# Editing a nanobody against a Saccharibacillus DUF4253 domain-containing protein

Target, the DUF4253 domain-containing protein (possibly one domain of it): MLDEQVPASASRGTETSAALPDRAWIERNEEEALLLLDLPEKQAWTAPLVVPMGGYNECPQPLDQAVMFRDWQRRFGAVPAAVTEDSWLLRVKQRPETDEEALDLAKEHFIFCQYVLESFQTIGQYAAYLKTAGTWEFWWD

Starting nanobody binder, numbered sequentially along the chain: QVQLVESGGGLVQAGGSLRLSCAASGFTVSDAVMAWYRQAPGKEREWVAAIRPRKGKTKYADSVKGRFTISRDNAKNTVYLQMNSLKPEDTAVYYCYVLIKGRYWGQGTQVTVSA

The structures and binding effects described here may be plausible, but all are computed rather than measured.

## Step 1: Leu99Phe

Q: Does the binder's Leu99Phe variant lose affinity for the target?

A: Yes, it is predicted to lose affinity. Leu99, in the binder's CDR3 loop, rests against target Tyr115 and Leu117. With phenylalanine, no reliable binding arrangement emerges; perhaps the larger, rigid ring fits this hydrophobic patch poorly. The starting design remains the parent sequence, on which the next edit is made.

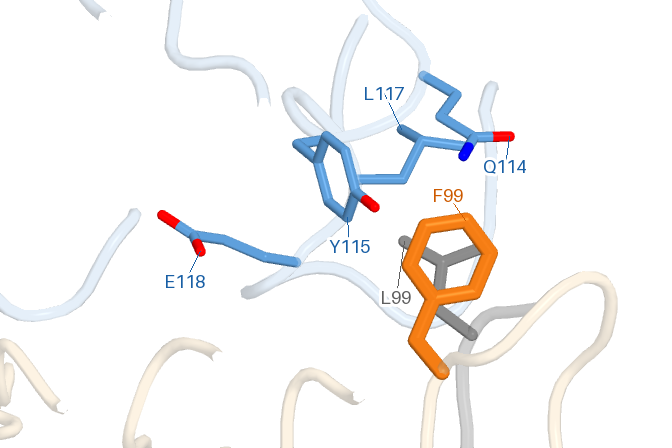
Leu99Phe, with the old side chain in gray, the new one in orange, and target Gln114, Tyr115, Leu117 and Glu118 in blue. Dashes in these pictures mark polar contacts in a single prediction; the discussion ignores those that don't recur across predictions.

## Step 2: Arg54Asn and Lys59Tyr

Q: Do Arg54Asn and Lys59Tyr together make the binder less effective?

A: Yes, far less effective, by prediction. In CDR2, Arg54 lies against target Asn57 and forms salt bridges with Glu58 and Asp141, while binder Lys59 only grazes target Glu118. The variant cannot be placed with confidence. Losing positive charge beside an acidic surface may matter, but neither edit can be blamed alone. Both are dropped.

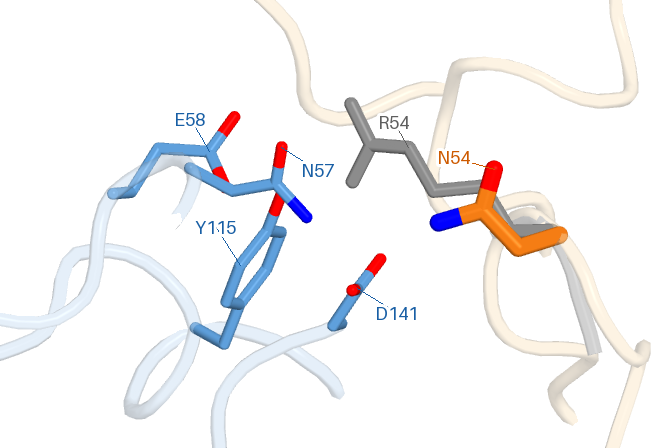
Arg54Asn, overlaid on the parent's pose, with target Asn57, Glu58, Tyr115 and Asp141.

## Step 3: Arg52Gly

Q: Does Arg52Gly give a stronger binder, a weaker binder or no change?

A: A weaker predicted binder, so it is discarded. Arg52 in CDR2 pairs with target Glu118 and leans on Trp139. Glycine offers neither charge nor side-chain packing, which probably explains why the variant finds no convincing pose.

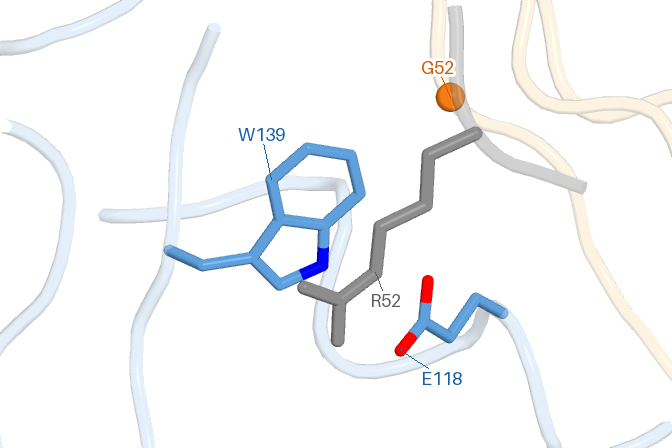
Arg52Gly with target Glu118 and Trp139.

## Step 4: Lys55Pro

Q: Would the Lys55Pro variant outcompete the parent sequence for the target?

A: No, it is expected to lose by a wide margin. Lys55 in CDR2 makes a salt bridge with target Glu85, whereas the variant's placement is uncertain. Proline removes the charge and restricts the backbone, and either could be responsible. Lysine stays.

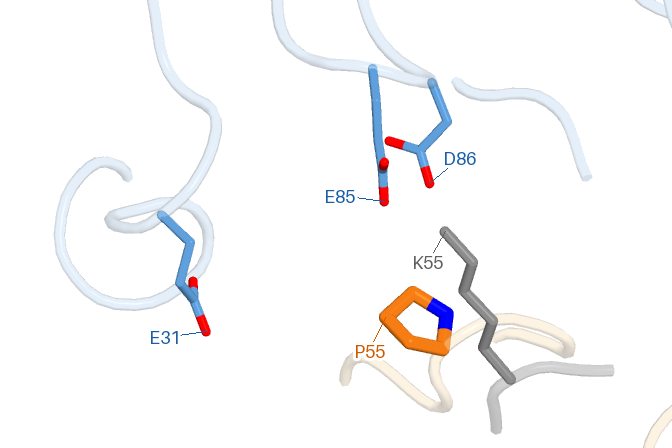
Lys55Pro with target Glu31, Glu85 and Asp86.

## Step 5: Ala50Leu

Q: Should Ala50Leu be considered a downgrade from the parent sequence?

A: No, it is a large predicted upgrade. Ala50 in CDR2 touches target Glu118, and the longer leucine reaches Ser119 too. The binder also shifts: its Arg52 gains a salt bridge to target Glu137, though it nears the like-charged Arg28, and its Lys55 gains one to target Glu32. Binder Arg45, Trp47 and Pro53 lose contacts with target Gln121, Thr14 and Tyr115, respectively. Fuller packing and new charge pairs appear to outweigh those losses. Ala50Leu enters the parent sequence.

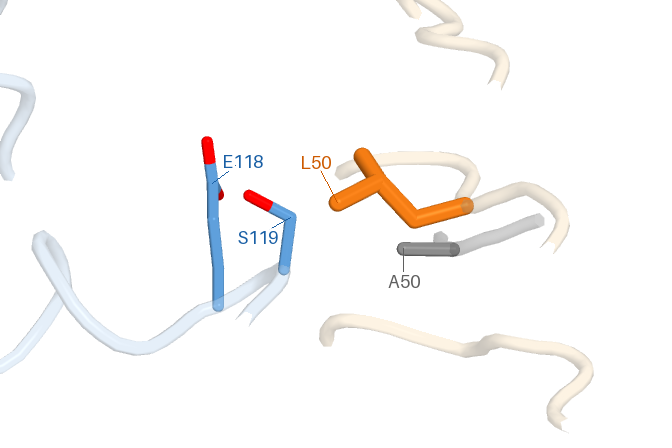
Ala50Leu with target Glu118 and Ser119.

## Step 6: Gly102Arg

Q: Is Gly102Arg harmful or helpful to the complex?

A: Very harmful, as modelled, and it is not kept. Neither residue at this CDR3 position holds a lasting contact with the target, and binder Arg103 even gains a hydrogen bond to the backbone of target Phe120. The contacts do not explain the loss.

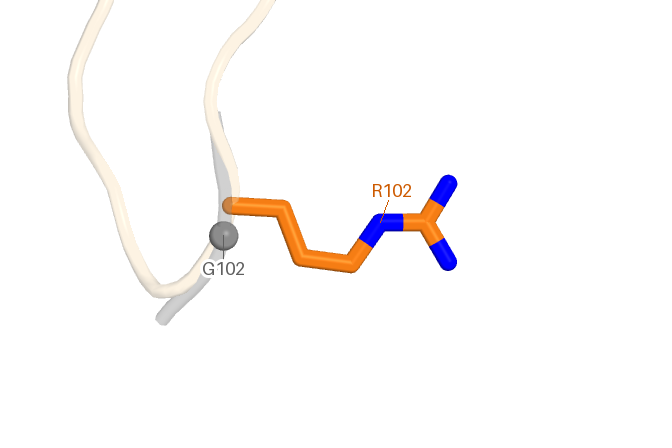
Gly102Arg, with no target residue near enough to be drawn.

## Step 7: Leu50Arg

Q: Does the Leu50Arg variant lose affinity for the target?

A: Yes, predicted affinity falls sharply. Arginine forms a salt bridge with target Glu118 but gives up leucine's packing against Ser119. The pose moves: binder Lys55 loses target Glu32, and binder Lys57 trades a hydrogen bond with target Asn29 for a salt bridge with Glu31. The site seems to suit a medium-sized hydrophobic group better than a long, charged one. Leucine stays.

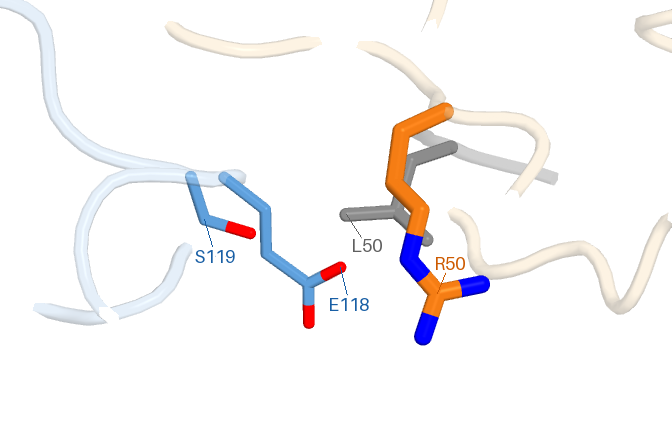
Leu50Arg with target Glu118 and Ser119.

## Step 8: Asp31Lys

Q: Does Asp31Lys render the binder less effective?

A: No, it is computed to be about equally effective. Both side chains at this CDR1 position merely brush target Asp141, probably too lightly for charge reversal to count. Binder Arg103 adds a hydrogen bond to the backbone of target Phe120, without evident benefit. The parent sequence keeps Asp31.

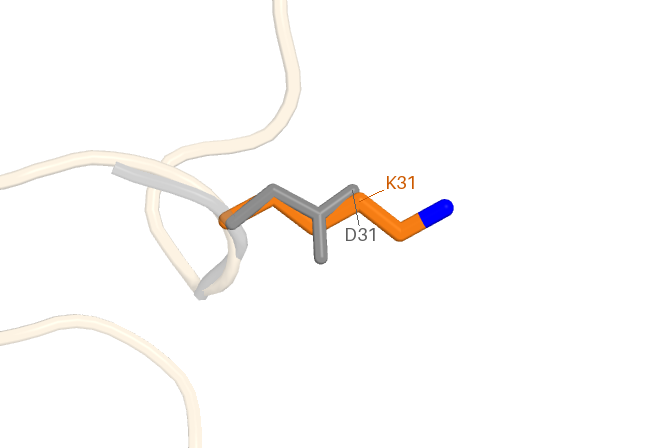
Asp31Lys, with no target residue close enough to appear.

## Step 9: Lys55Asp

Q: Where does Lys55Asp belong: stronger binder, weaker binder or no change?

A: A far weaker binder, according to the prediction. Binder Lys55 now bridges to target Glu32 and Glu85. Aspartate would face both with a like charge, so repulsion is a likely reason that no dependable pose is found. The edit is rejected.

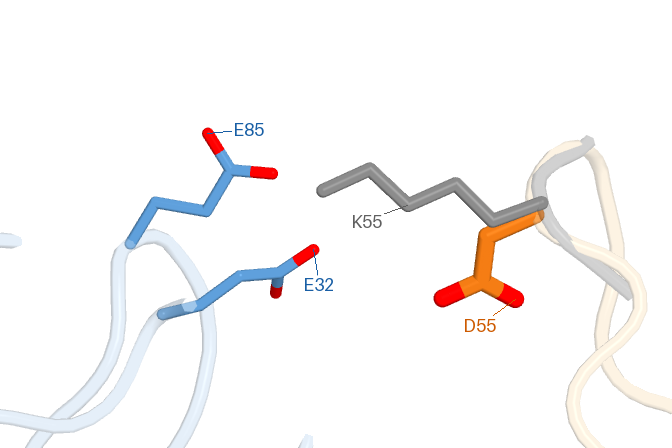
Lys55Asp, overlaid on the parent's pose, with target Glu32 and Glu85.

## Step 10: Arg52His

Q: Would the Arg52His variant outcompete the parent sequence?

A: No, it is predicted to lose heavily. Arg52 forms salt bridges with target Glu118 and Glu137 and lies against Trp139. Histidine retains the Trp139 contact but replaces the bridges with a hydrogen bond to Glu118. The binder shifts, gaining some packing elsewhere while its Lys55 and Lys57 lose their bridges to target Glu32. A shorter, mostly neutral side chain seems unable to hold this acidic region. Arginine stays.

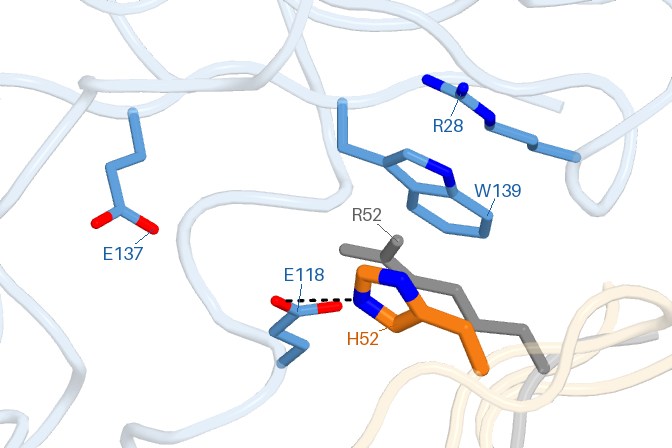
Arg52His with target Arg28, Glu118, Glu137 and Trp139.

## Step 11: Arg54Asn and Lys59Arg

Q: Is the variant with Arg54Asn and Lys59Arg a downgrade?

A: Yes, a predicted downgrade. Asn54 turns the salt bridge with target Asp141 into a hydrogen bond. Binder Lys59 bridges target Glu118 and Glu137 beside Arg28; its replacement bridges target Glu15 and Glu137 beside Arg12. Binder Leu50 and Arg52 also lose target Ser119 and Glu137, respectively. The disturbed charge network may be responsible, but the edits' effects cannot be separated. Neither is kept.

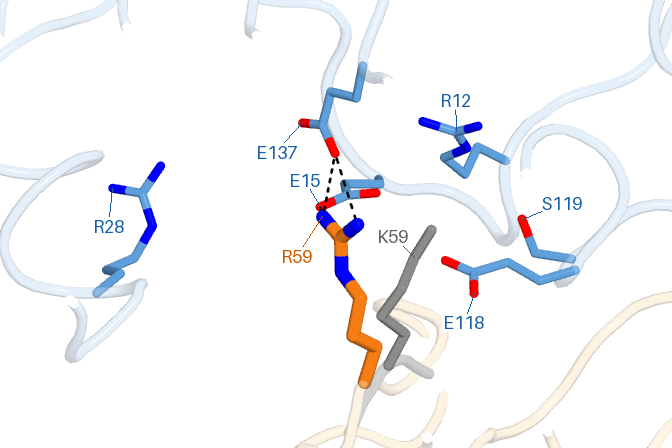
Lys59Arg with target Arg12, Glu15, Arg28, Glu118, Ser119 and Glu137.

## Step 12: Lys57Gln

Q: Does Lys57Gln harm or help the complex?

A: It is predicted to help. In CDR2, glutamine preserves lysine's packing against target Arg28 and its hydrogen bond to Asn29. The salt bridge to target Glu32 goes, while binder Lys55 gains one to target Asp86. A neutral polar group may sit more comfortably against the target's positive Arg28. Lys57Gln joins Ala50Leu in the parent sequence.

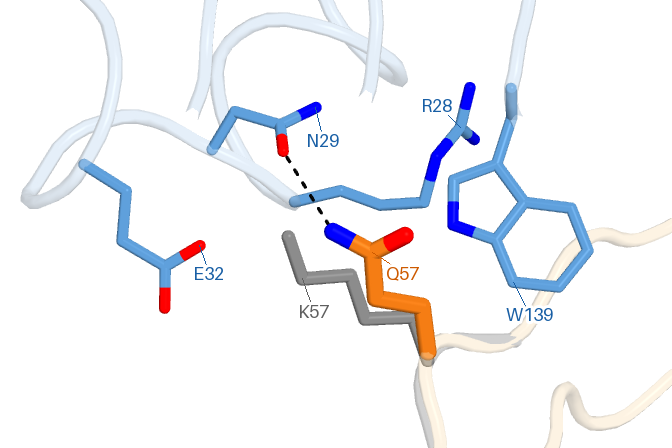
Lys57Gln with target Arg28, Asn29, Glu32 and Trp139.

## Step 13: Arg54His

Q: Does the Arg54His variant lose affinity?

A: No, predicted affinity is roughly preserved. Histidine makes a hydrogen bond to target Asp141 in place of arginine's salt bridge, suggesting that a full positive charge is dispensable here in this pose. With no clear gain, Arg54 remains.

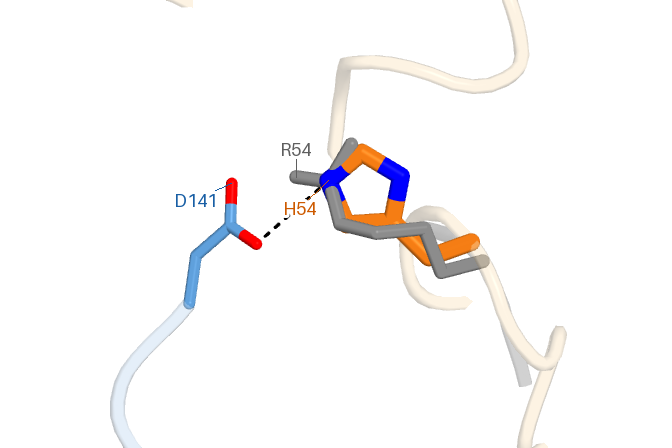
Arg54His with target Asp141.

## Step 14: Gly102Arg

Q: With Gln57 now in the binder, does Gly102Arg make it less effective?

A: Yes, it is again modelled as far less effective. Neither glycine nor arginine engages the target steadily, so the contacts give no reason. The loop may need glycine's small size or backbone freedom. The edit is dropped.

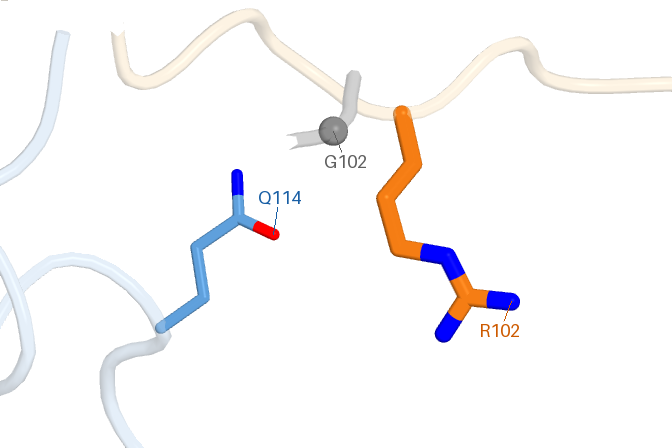
Gly102Arg, with the parent binder overlaid on the new pose, and target Gln114.

## Step 15: Tyr97Arg and Arg103Gln

Q: Do Tyr97Arg and Arg103Gln give a stronger binder, a weaker binder or no change?

A: A stronger predicted binder. In CDR3, Tyr97 has no persistent target contact at this stage, whereas Arg97 hydrogen-bonds to the backbone of target Leu117, Glu118 and Phe120. Binder Gln103 keeps arginine's contact with target Met1 and its hydrogen bond to the Gln121 backbone. Binder Leu99 exchanges target Tyr115 for Met1 and Glu118. Arginine's hydrogen-bond donors suit backbone carbonyls, a possible source of the gain, but neither edit is tested alone. Both enter the parent sequence.

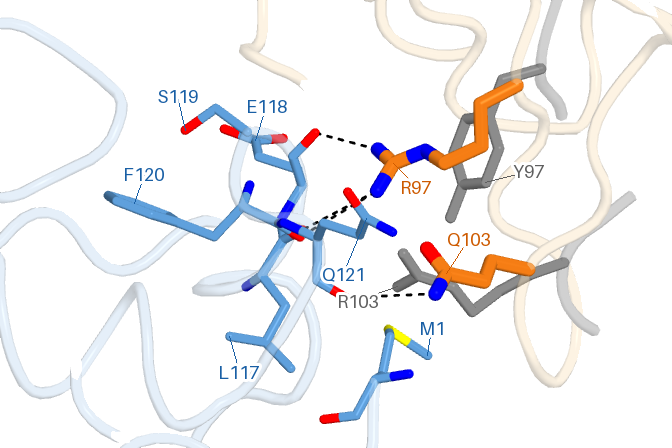
Tyr97Arg and Arg103Gln with target Met1 and Leu117 through Gln121.

## Step 16: Arg52Ile

Q: Would the Arg52Ile variant beat the parent sequence in competition for the target?

A: No, it is expected to fall far behind, and its pose is unresolved. Isoleucine might still pack against target Trp139, but it cannot replace the salt bridges to Glu118 and Glu137. As with glycine and histidine, the loss points to arginine's reach and charge. Arg52 stays.

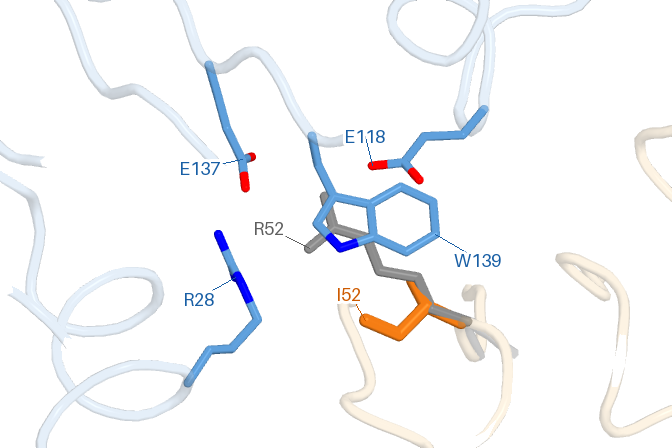
Arg52Ile, overlaid on the parent's pose, with target Arg28, Glu118, Glu137 and Trp139.

## Step 17: Gly102Phe

Q: Should Gly102Phe count as a downgrade?

A: Yes, a large predicted downgrade. Gly102 skims target Met1, phenylalanine finds no stable partner, and neighboring binder Gln103 loses its hydrogen bond to the backbone of target Gln121. Since charged and aromatic replacements both fare badly, bulk or altered loop shape is a plausible cause. Glycine is retained.

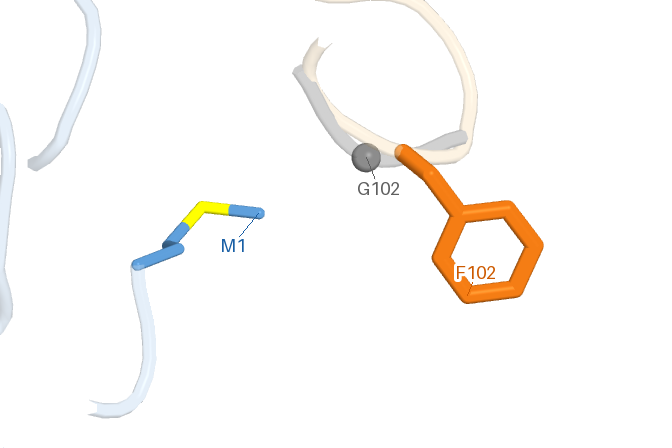
Gly102Phe with target Met1.

## Step 18: Pro53Ser

Q: Is Pro53Ser harmful or helpful to the complex?

A: Neither; it is computed to be roughly neutral. Pro53 in CDR2 sits against target Trp139 and Asp141, while serine hydrogen-bonds to Asp141. The polar contact may offset the lost packing. The edit is not carried forward.

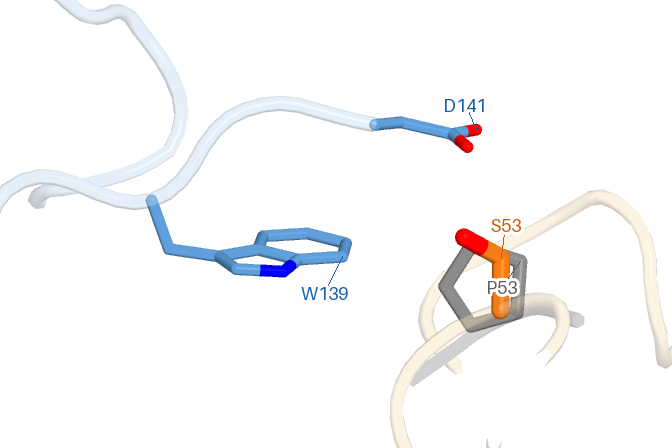
Pro53Ser with target Trp139 and Asp141.

## What this target wants from a binder

The best design carries Ala50Leu, Lys57Gln, Tyr97Arg and Arg103Gln. It is predicted to bind far better than the start, with a confidently modelled interface.

Final sequence: QVQLVESGGGLVQAGGSLRLSCAASGFTVSDAVMAWYRQAPGKEREWVALIRPRKGQTKYADSVKGRFTISRDNAKNTVYLQMNSLKPEDTAVYYCRVLIKGQYWGQGTQVTVSA

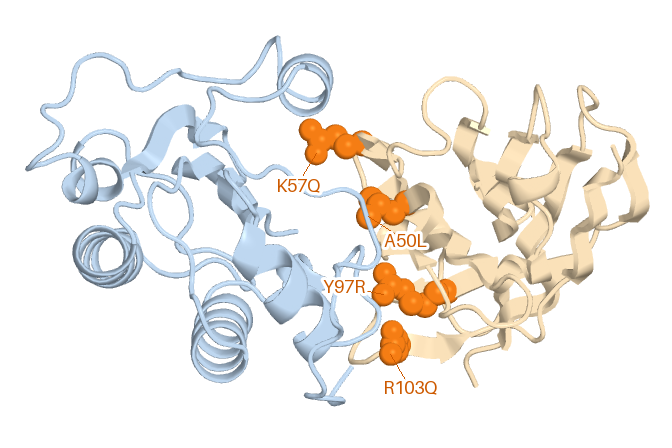
The whole final complex, with the target in pale blue, the binder in pale orange and side chains that differ from the start as orange spheres.

The predictions favor a CDR2 that meets the target's acidic residues with well-placed positive charges. Binder Arg52 pairs with target Glu118 and Glu137 while resting on Trp139, and binder Lys55 pairs with target Glu32, Glu85 and Asp86. Binder Lys59 shares Arg52's acidic partners, though it is never edited alone. Other binder positions favor uncharged groups: leucine at 50, against target Glu118 and Ser119, and glutamine at 57, beside target Arg28.

In CDR3, the predictions favor Arg97 and Gln103 as a pair, hydrogen-bonding to the target backbone from Leu117 to Gln121, along with Leu99 and Gly102. The binder's Val33, Tyr37, Trp47 and Trp105 add packing but are untested, while Asp31Lys, Pro53Ser and Arg54His are tolerated without gain.

The modelled results argue against removing the binder's positive charge at 52 or 55, placing arginine at 50, enlarging Leu99 to phenylalanine, or replacing Gly102 with a bulky residue.